# Shaping a minibinder against Dps

Target, the DNA-binding ferritin-like protein Dps: MLADNLKTLLATSVSLYVKAANFHWNIEGPNFPQYHEFLGDFYGEIYATIDTIAEYIRALDQYAPASLSRFAELTLIPDQTQQLSWDQMFTELLRDSNTTLDFLNTSFKVATNEDQQGIANFLAERIDAMQKHNWMMRSILKMSKA

Starting design, a minibinder of 72 residues: RRRRPSGRTRRLIRIAEILVEIAEIILPILLEMISAVADDDDGDDEELARLTSLWIPTARLQSRLITWAQNQ

Predicted starting complex, target first:
Amino acid sequence: MLADNLKTLLATSVSLYVKAANFHWNIEGPNFPQYHEFLGDFYGEIYATIDTIAEYIRALDQYAPASLSRFAELTLIPDQTQQLSWDQMFTELLRDSNTTLDFLNTSFKVATNEDQQGIANFLAERIDAMQKHNWMMRSILKMSKA
Amino acid sequence: RRRRPSGRTRRLIRIAEILVEIAEIILPILLEMISAVADDDDGDDEELARLTSLWIPTARLQSRLITWAQNQ
Repeated sequence: MLADNLKTLLATSVSLYVKAANFHWNIEGPNFPQYHEFLGDFYGEIYATIDTIAEYIRALDQYAPASLSRFAELTLIPDQTQQLSWDQMFTELLRDSNTTLDFLNTSFKVATNEDQQGIANFLAERIDAMQKHNWMMRSILKMSKA
Repeated sequence: RRRRPSGRTRRLIRIAEILVEIAEIILPILLEMISAVADDDDGDDEELARLTSLWIPTARLQSRLITWAQNQ
């Protein structure tokens, strides 16, 4: 149960990393410096967690999924192949970040039920970081409406 | 530049969009049920597993429908 959740989290994290990197590379607009920096920090922070997720899967005595096609099968994050405007980028990234946060919360409950305190601590750290990112993206999007 | 979809493809896109909207209603309900089971001191590991097994495929299906529709 927990290992399968971590496999999905691994694939989902790779998707979110790629999407945030896409938006970091391709964003345009009057607030470019702030948004470019935010997106760079976002995907860099996600990238730093990927090895840890994979090693927890290995610690649970299972092989980590490790191919682009397998990630595409497991991910909860839709692919983005089109050029978006900056506000569409943040709208989509916030949606996908909320999906990831919901999955992190579910996975935390599973880890706790399986007495995996180390993994639960890692998931709690991810929940905290993602909640901060979501608050920032919501704030960015409120300003676009003002 | 994207090709113009046929009438059948446009109908399929509308169906996919409706299914995505339905999933958006269902997913929060499942999450609330998961939270309730997980927060119970006598939490049922089997019920948590069952609810998670409904949530994950629904979320995955929604993601695939969004991706498909975007590529038409």

The site on Dps combines a helical surface with a loop running from Thr75 to Thr81. The binder meets it with two helices. On its first helix, Leu31, Ile34 and Ala38 rest against the target's Asp102, Thr106 and Lys109. Its second helix reaches from the target's Asn113, past Phe103, to the loop, with the binder's Trp55 lying against the target's Leu76 and Phe103.

All structures and binding effects here are computed rather than measured, and they may be mistaken. Every replacement is made in the binder.

## Around the target's Lys109 and along the first helix

Would S35D hurt the binder's grip on the target? No, it is predicted to improve it. Ser35, on the binder's first helix, only grazes the target's Lys109, whereas aspartate forms a salt bridge with it. The gain probably comes from giving that positive charge a negative partner. S35D is carried forward.

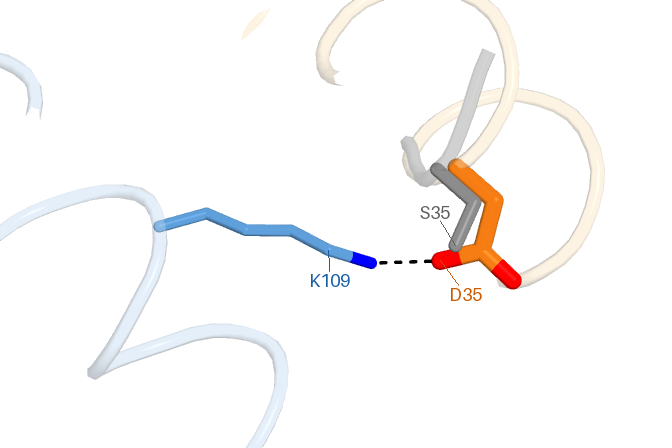
S35D is shown beside the target's Lys109, with the old side chain in gray, the new one in orange and the target residue in blue. The close-ups each come from a single predicted structure, whose polar contacts are dashed; the text follows the consensus of the predictions, so the two can differ.

Is the A38L+L48I design worse at binding than the best design so far? Yes, it is predicted to be far worse. Beforehand, the binder's Ala38 sits against the target's Lys109, and Leu48, on the second helix, covers the target's Lys109, Val110 and Asn113. Afterward, the binder cannot be placed reliably. Extra bulk at 38 or branching near the backbone at 48 might spoil the fit, but this design cannot separate the two.

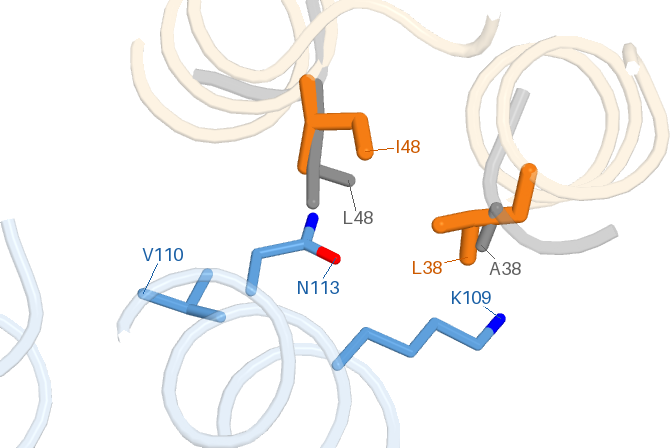
A38L+L48I is shown with the target's Lys109, Val110 and Asn113.

Does the binder hold the target better with L48Q? No, predicted binding is much worse. Glutamine puts a polar amide where the binder's Leu48 meets the target's Lys109, Val110 and Asn113, and no dependable bound arrangement emerges. This patch seems to suit leucine's nonpolar surface and shape.

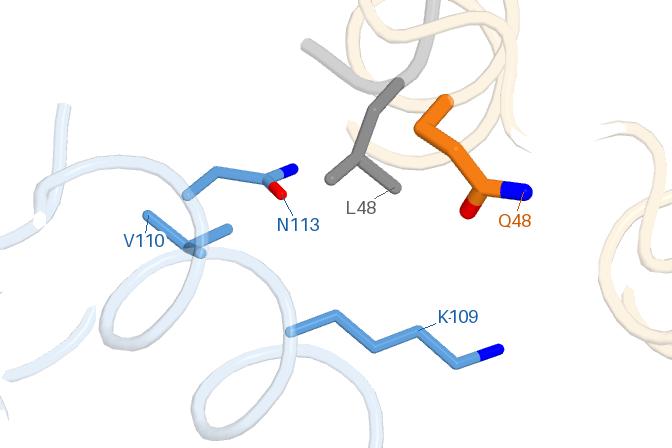
L48Q is shown with the target's Lys109, Val110 and Asn113.

In terms of binding, is P28A an improvement or a regression? Neither; it is predicted to perform on par with the best design so far. Position 28, in the first helix, makes no lasting target contact as either proline or alanine. Alanine generally suits a helix better, but no benefit appears here, so proline stays.

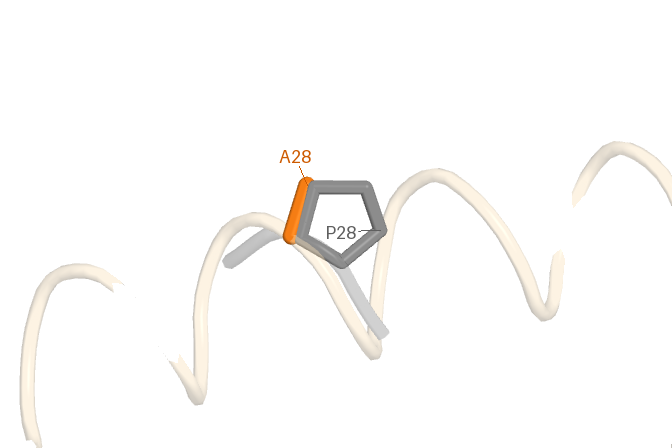
P28A is shown with no target residue near enough to draw.

Would D35A+R64Y loosen the binder's grip? Yes, it is expected to weaken binding greatly. One replacement removes the charge that pairs with the target's Lys109. The other removes a second-helix arginine that hydrogen-bonds to the backbone of the target's Glu73. The resulting complex is too uncertain to read, and either loss, or both, could be responsible.

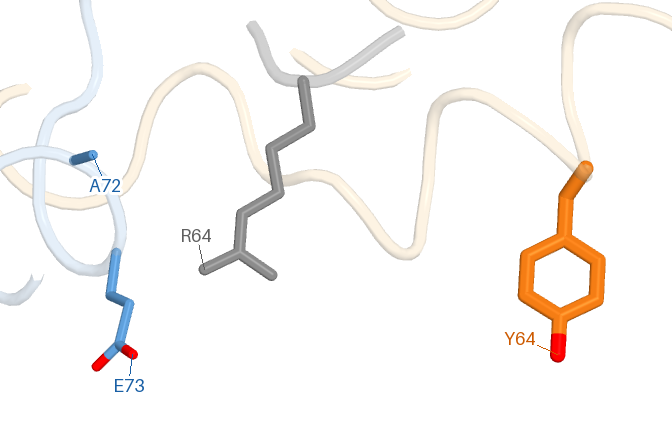
R64Y is overlaid on the earlier design's pose, beside the target's Ala72 and Glu73.

## The middle of the interface

Is the L31T design a poorer binder than the best design so far? Yes, it is predicted to be worse. Leu31, on the first helix, lies against the target's Asp102, while threonine keeps no steady contact. The binder's Thr52 also loses touch with the target's Thr106. Leucine's longer reach may help seat both helices.

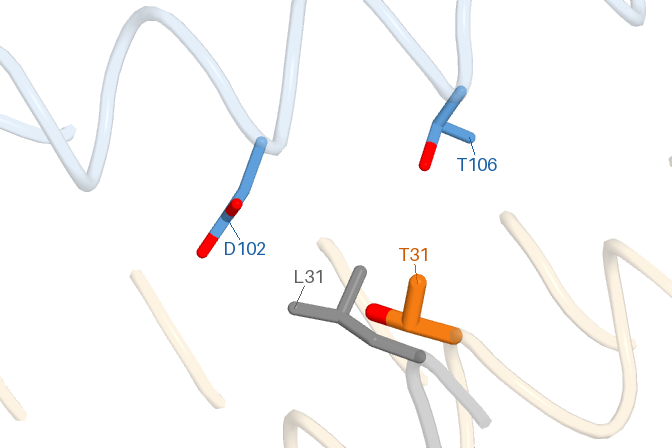
L31T is shown with the target's Asp102 and Thr106.

Does the binder bind better with T52V? No, it is computed to bind far worse. Thr52, on the second helix, touches the target's Met1 and Thr106, and with valine the binder has no clear placement. Valine is nearly the same shape as threonine but has a methyl in place of the hydroxyl, which suggests that polarity matters here.

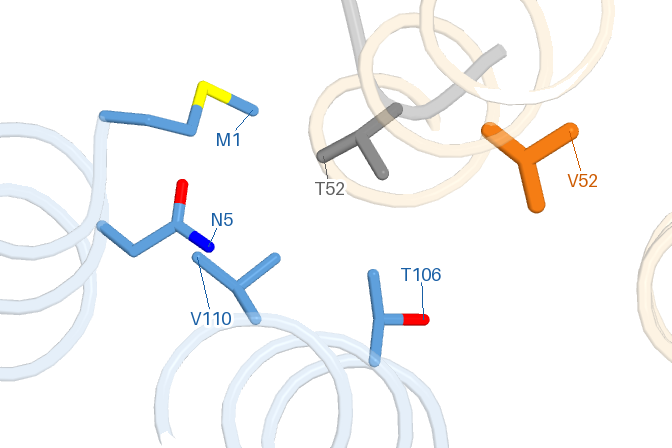
T52V is overlaid on the earlier design's pose, among the target's Met1, Asn5, Thr106 and Val110.

Is D35T+T52E a step forward or back for binding? A step back, by prediction. Threonine at 35 cannot make the salt bridge to the target's Lys109, and glutamate puts a longer, charged side chain at a position that faces the target's Met1 and Thr106. The new contacts cannot be determined with confidence, and neither replacement can be blamed alone.

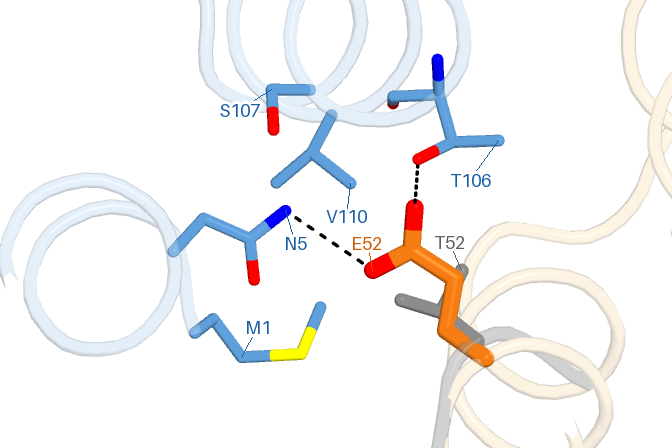
T52E is shown with the target's Met1, Asn5, Thr106, Ser107 and Val110.

Would A59D hurt the binder's hold on Dps? Yes, modelled binding weakens sharply. Ala59, on the second helix, just brushes the target's Leu76, and the aspartate design finds no convincing position on the target. A likely reason is that a larger, charged group is costly to bury beside a leucine. Even a light contact can mark a demanding position.

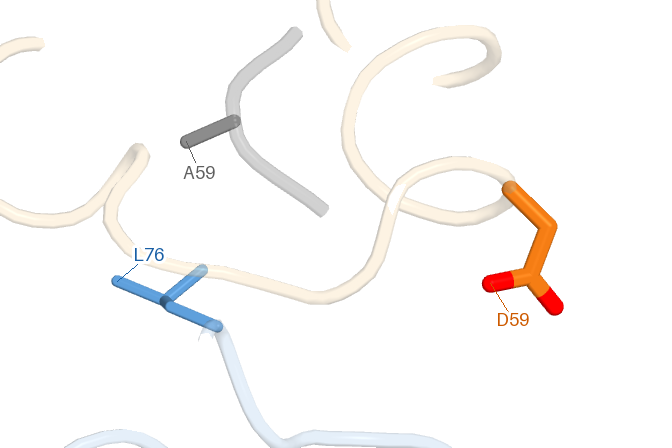
A59D is overlaid on the earlier design's pose, beside the target's Leu76.

## Along the target from Arg95 to Asn113

Is the E24D+P57S design worse at binding than the best design so far? No, it is predicted to be far better. On the first helix, Glu24 has no stable partner, but Asp24 forms a salt bridge with the target's Arg95. The binder's Gln62 also gains a hydrogen bond to that arginine. Position 57 makes no steady target contact before or after, though removing proline may let the second helix form more regularly. The credit cannot be divided, and both replacements are carried forward.

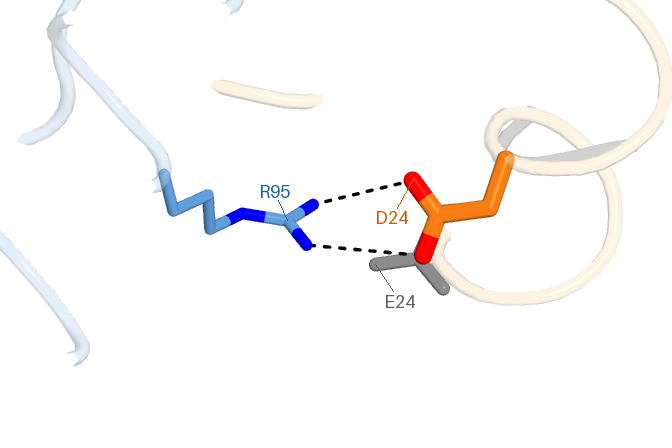
E24D is shown with the target's Arg95.

Does the binder bind better with A38L alone? No, predicted binding is worse. Leucine rests against the target's Lys109 just as alanine does, but the binder's Leu48 loses its contact with the target's Asn113. The added bulk on the first helix may nudge the neighboring helix out of place.

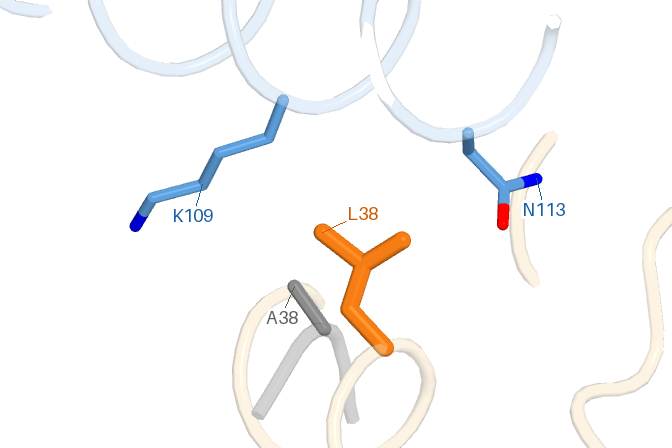
A38L is shown with the target's Lys109 and Asn113.

For binding, is Q62L an improvement or a regression? A predicted regression. Leucine at this second-helix position gives up glutamine's hydrogen bond to the target's Arg95 and finds no other partner. The binder's Asp24 also loses its salt bridge to that arginine, while its Ala49 gains contact with the target's Met1. Position 62 may prefer a polar side chain, although the lost bonds need not be the cause of the decline.

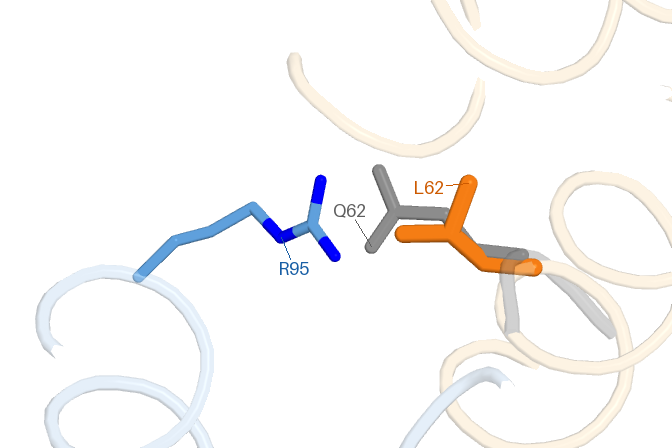
Q62L is shown with the target's Arg95.

## The target's loop and its neighbors

Would T67R weaken the binder's grip? Yes, it is expected to. Thr67, late in the second helix, nestles against the target's Asp79 and hydrogen-bonds to its backbone. Arginine trades these contacts for a salt bridge with the same residue. Meanwhile, the binder's Arg60 loses its bond to the backbone of the target's Glu73, and the binder's Ser63 parts from the target's Pro78. The new charge pair apparently fails to make up for a looser fit along the loop.

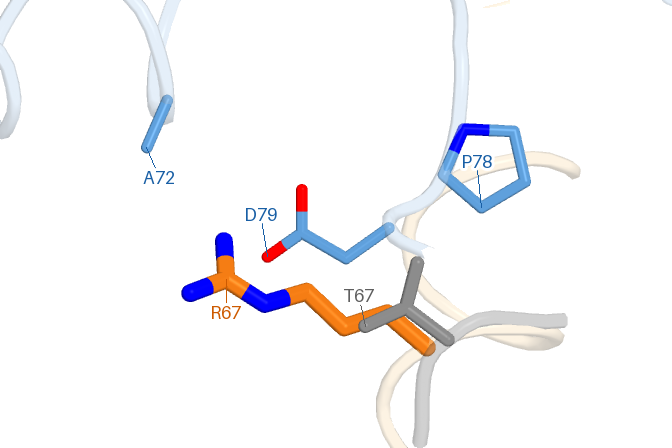
T67R is shown with the target's Ala72, Pro78 and Asp79.

Is the R60K design worse at binding than the best design so far? Yes, it is computed to be worse. Arg60, on the second helix, hydrogen-bonds to the target's Thr8 and to the backbone of its Glu73 and Leu74. Lysine touches the target's Leu74 and Leu76 but keeps only the Glu73 hydrogen bond, and the binder's Ser63 loses contact with Leu76. Since the charge is unchanged, arginine's broad tip, which can donate several hydrogen bonds in one plane, is probably what matters.

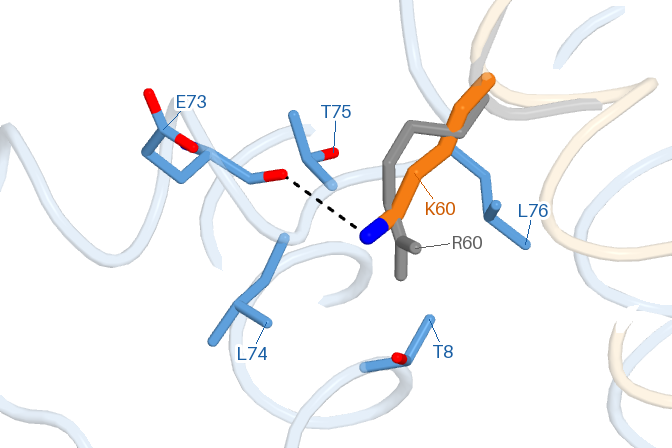
R60K is shown with the target's Thr8, Glu73, Leu74, Thr75 and Leu76.

Does the binder bind better with I56V? No, the prediction is about the same. Both side chains reach from the second helix to the target's Phe103, so this hydrophobic contact seems to tolerate a slightly smaller residue. Isoleucine stays.

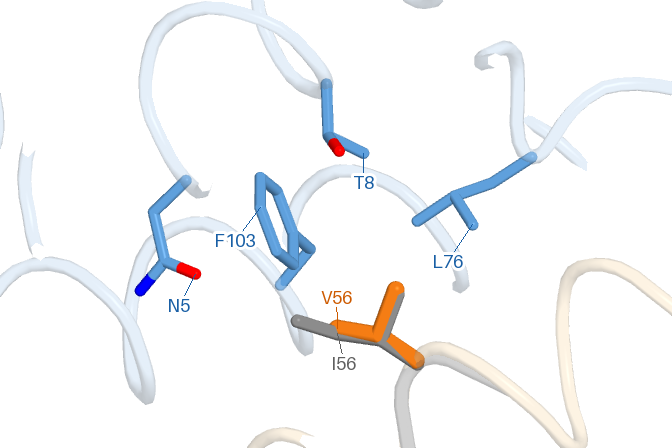
I56V is shown with the target's Asn5, Thr8, Leu76 and Phe103.

## The flanks at the target's Met1 and Arg95

In terms of binding, is T52D a gain or a loss against the best design so far? A predicted gain. The binder's Thr52 lies against the target's Thr106, whereas aspartate meets the target's Met1 and Val110 and hydrogen-bonds to its Asn5. The binder's Ala49 also comes into contact with Met1. A preference for a short, polar side chain would fit this result, the setback with valine and, less directly, the design containing the longer glutamate. T52D is carried forward.

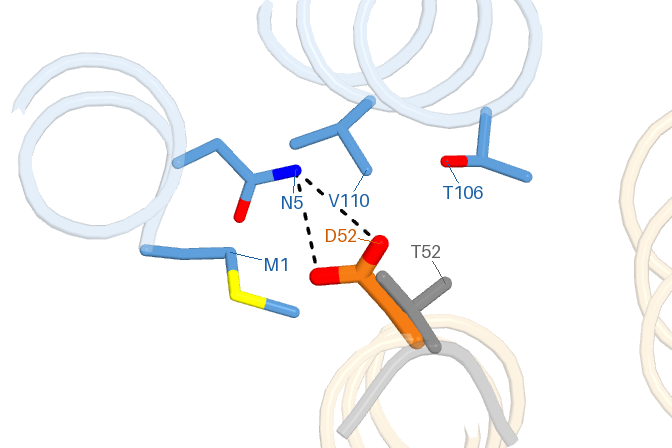
T52D is shown with the target's Met1, Asn5, Thr106 and Val110.

Would D24R hurt the binder's grip? No, predicted binding holds steady. Arginine at this first-helix position has no lasting target contact, and the target's Arg95 loses both the salt bridge and its hydrogen bond from the binder's Gln62. The contacts do not explain why this costs so little. The result cautions against crediting these bonds for the gain from E24D+P57S, or blaming their loss for the decline with Q62L. Aspartate stays.

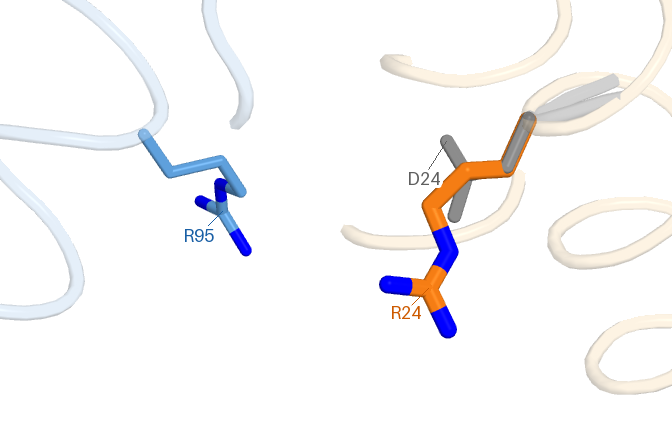
D24R is shown with the target's Arg95.

Is the A49G design worse at binding than the best design so far? No, it is predicted to be about equivalent. Ala49, on the second helix, rests on the target's Met1, which glycine scarcely reaches. That small contact appears to contribute little, and alanine stays.

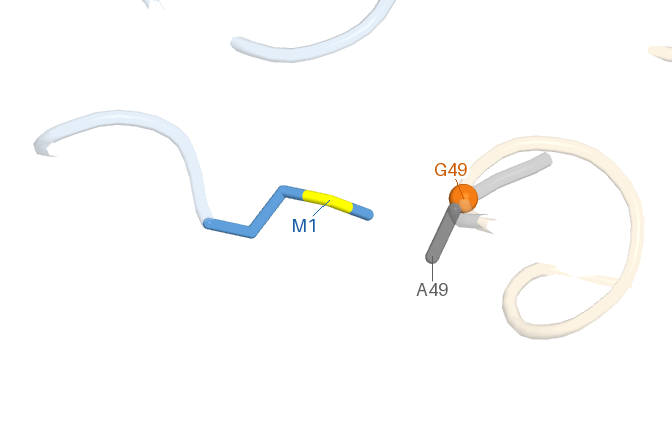
A49G is shown with the target's Met1.

## The whole interface

The best design overall carries E24D+S35D+T52D+P57S. It is predicted to bind far better than the starting design, and its interface is modelled with confidence.

Final sequence: RRRRPSGRTRRLIRIAEILVEIADIILPILLEMIDAVADDDDGDDEELARLDSLWISTARLQSRLITWAQNQ

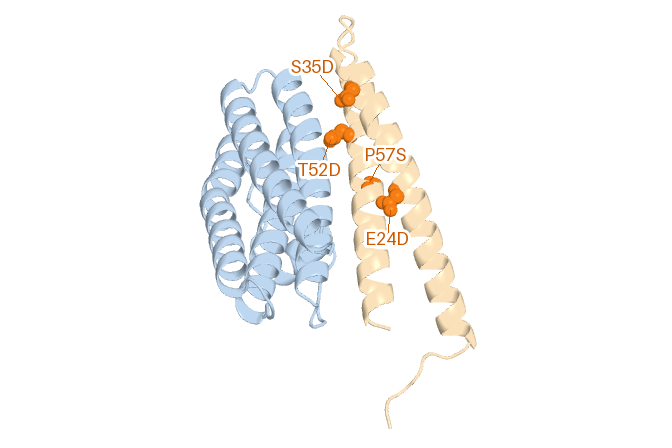
The final complex is shown with the target in pale blue, the binder in pale orange and the side chains of E24D+S35D+T52D+P57S as orange spheres.

Against the helical surface of Dps, the predictions favor leucine at binder positions 31 and 48, together with aspartate at 35 for the target's Lys109 and at 52 for its Asn5. Isoleucine or valine serves at 56, against the target's Phe103. The binder's Ile34, Trp55 and Ile66 add nonpolar contacts, though no replacement tests them.

In and beside the target's loop, the predictions favor side chains that hydrogen-bond to the backbone, particularly the binder's Arg60 and Thr67. They also prefer glutamine to leucine at 62. The binder's Asp24 and Ser57 are favored as a pair, although the salt bridge from 24 appears dispensable.

The changes to avoid, by these predictions, are extra bulk at 38, a negative charge at 59, polar substitutes for the leucines at 31 and 48, valine at 52, lysine at 60 and arginine at 67. A new charge pair seems most useful on this target when it leaves the surrounding fit intact.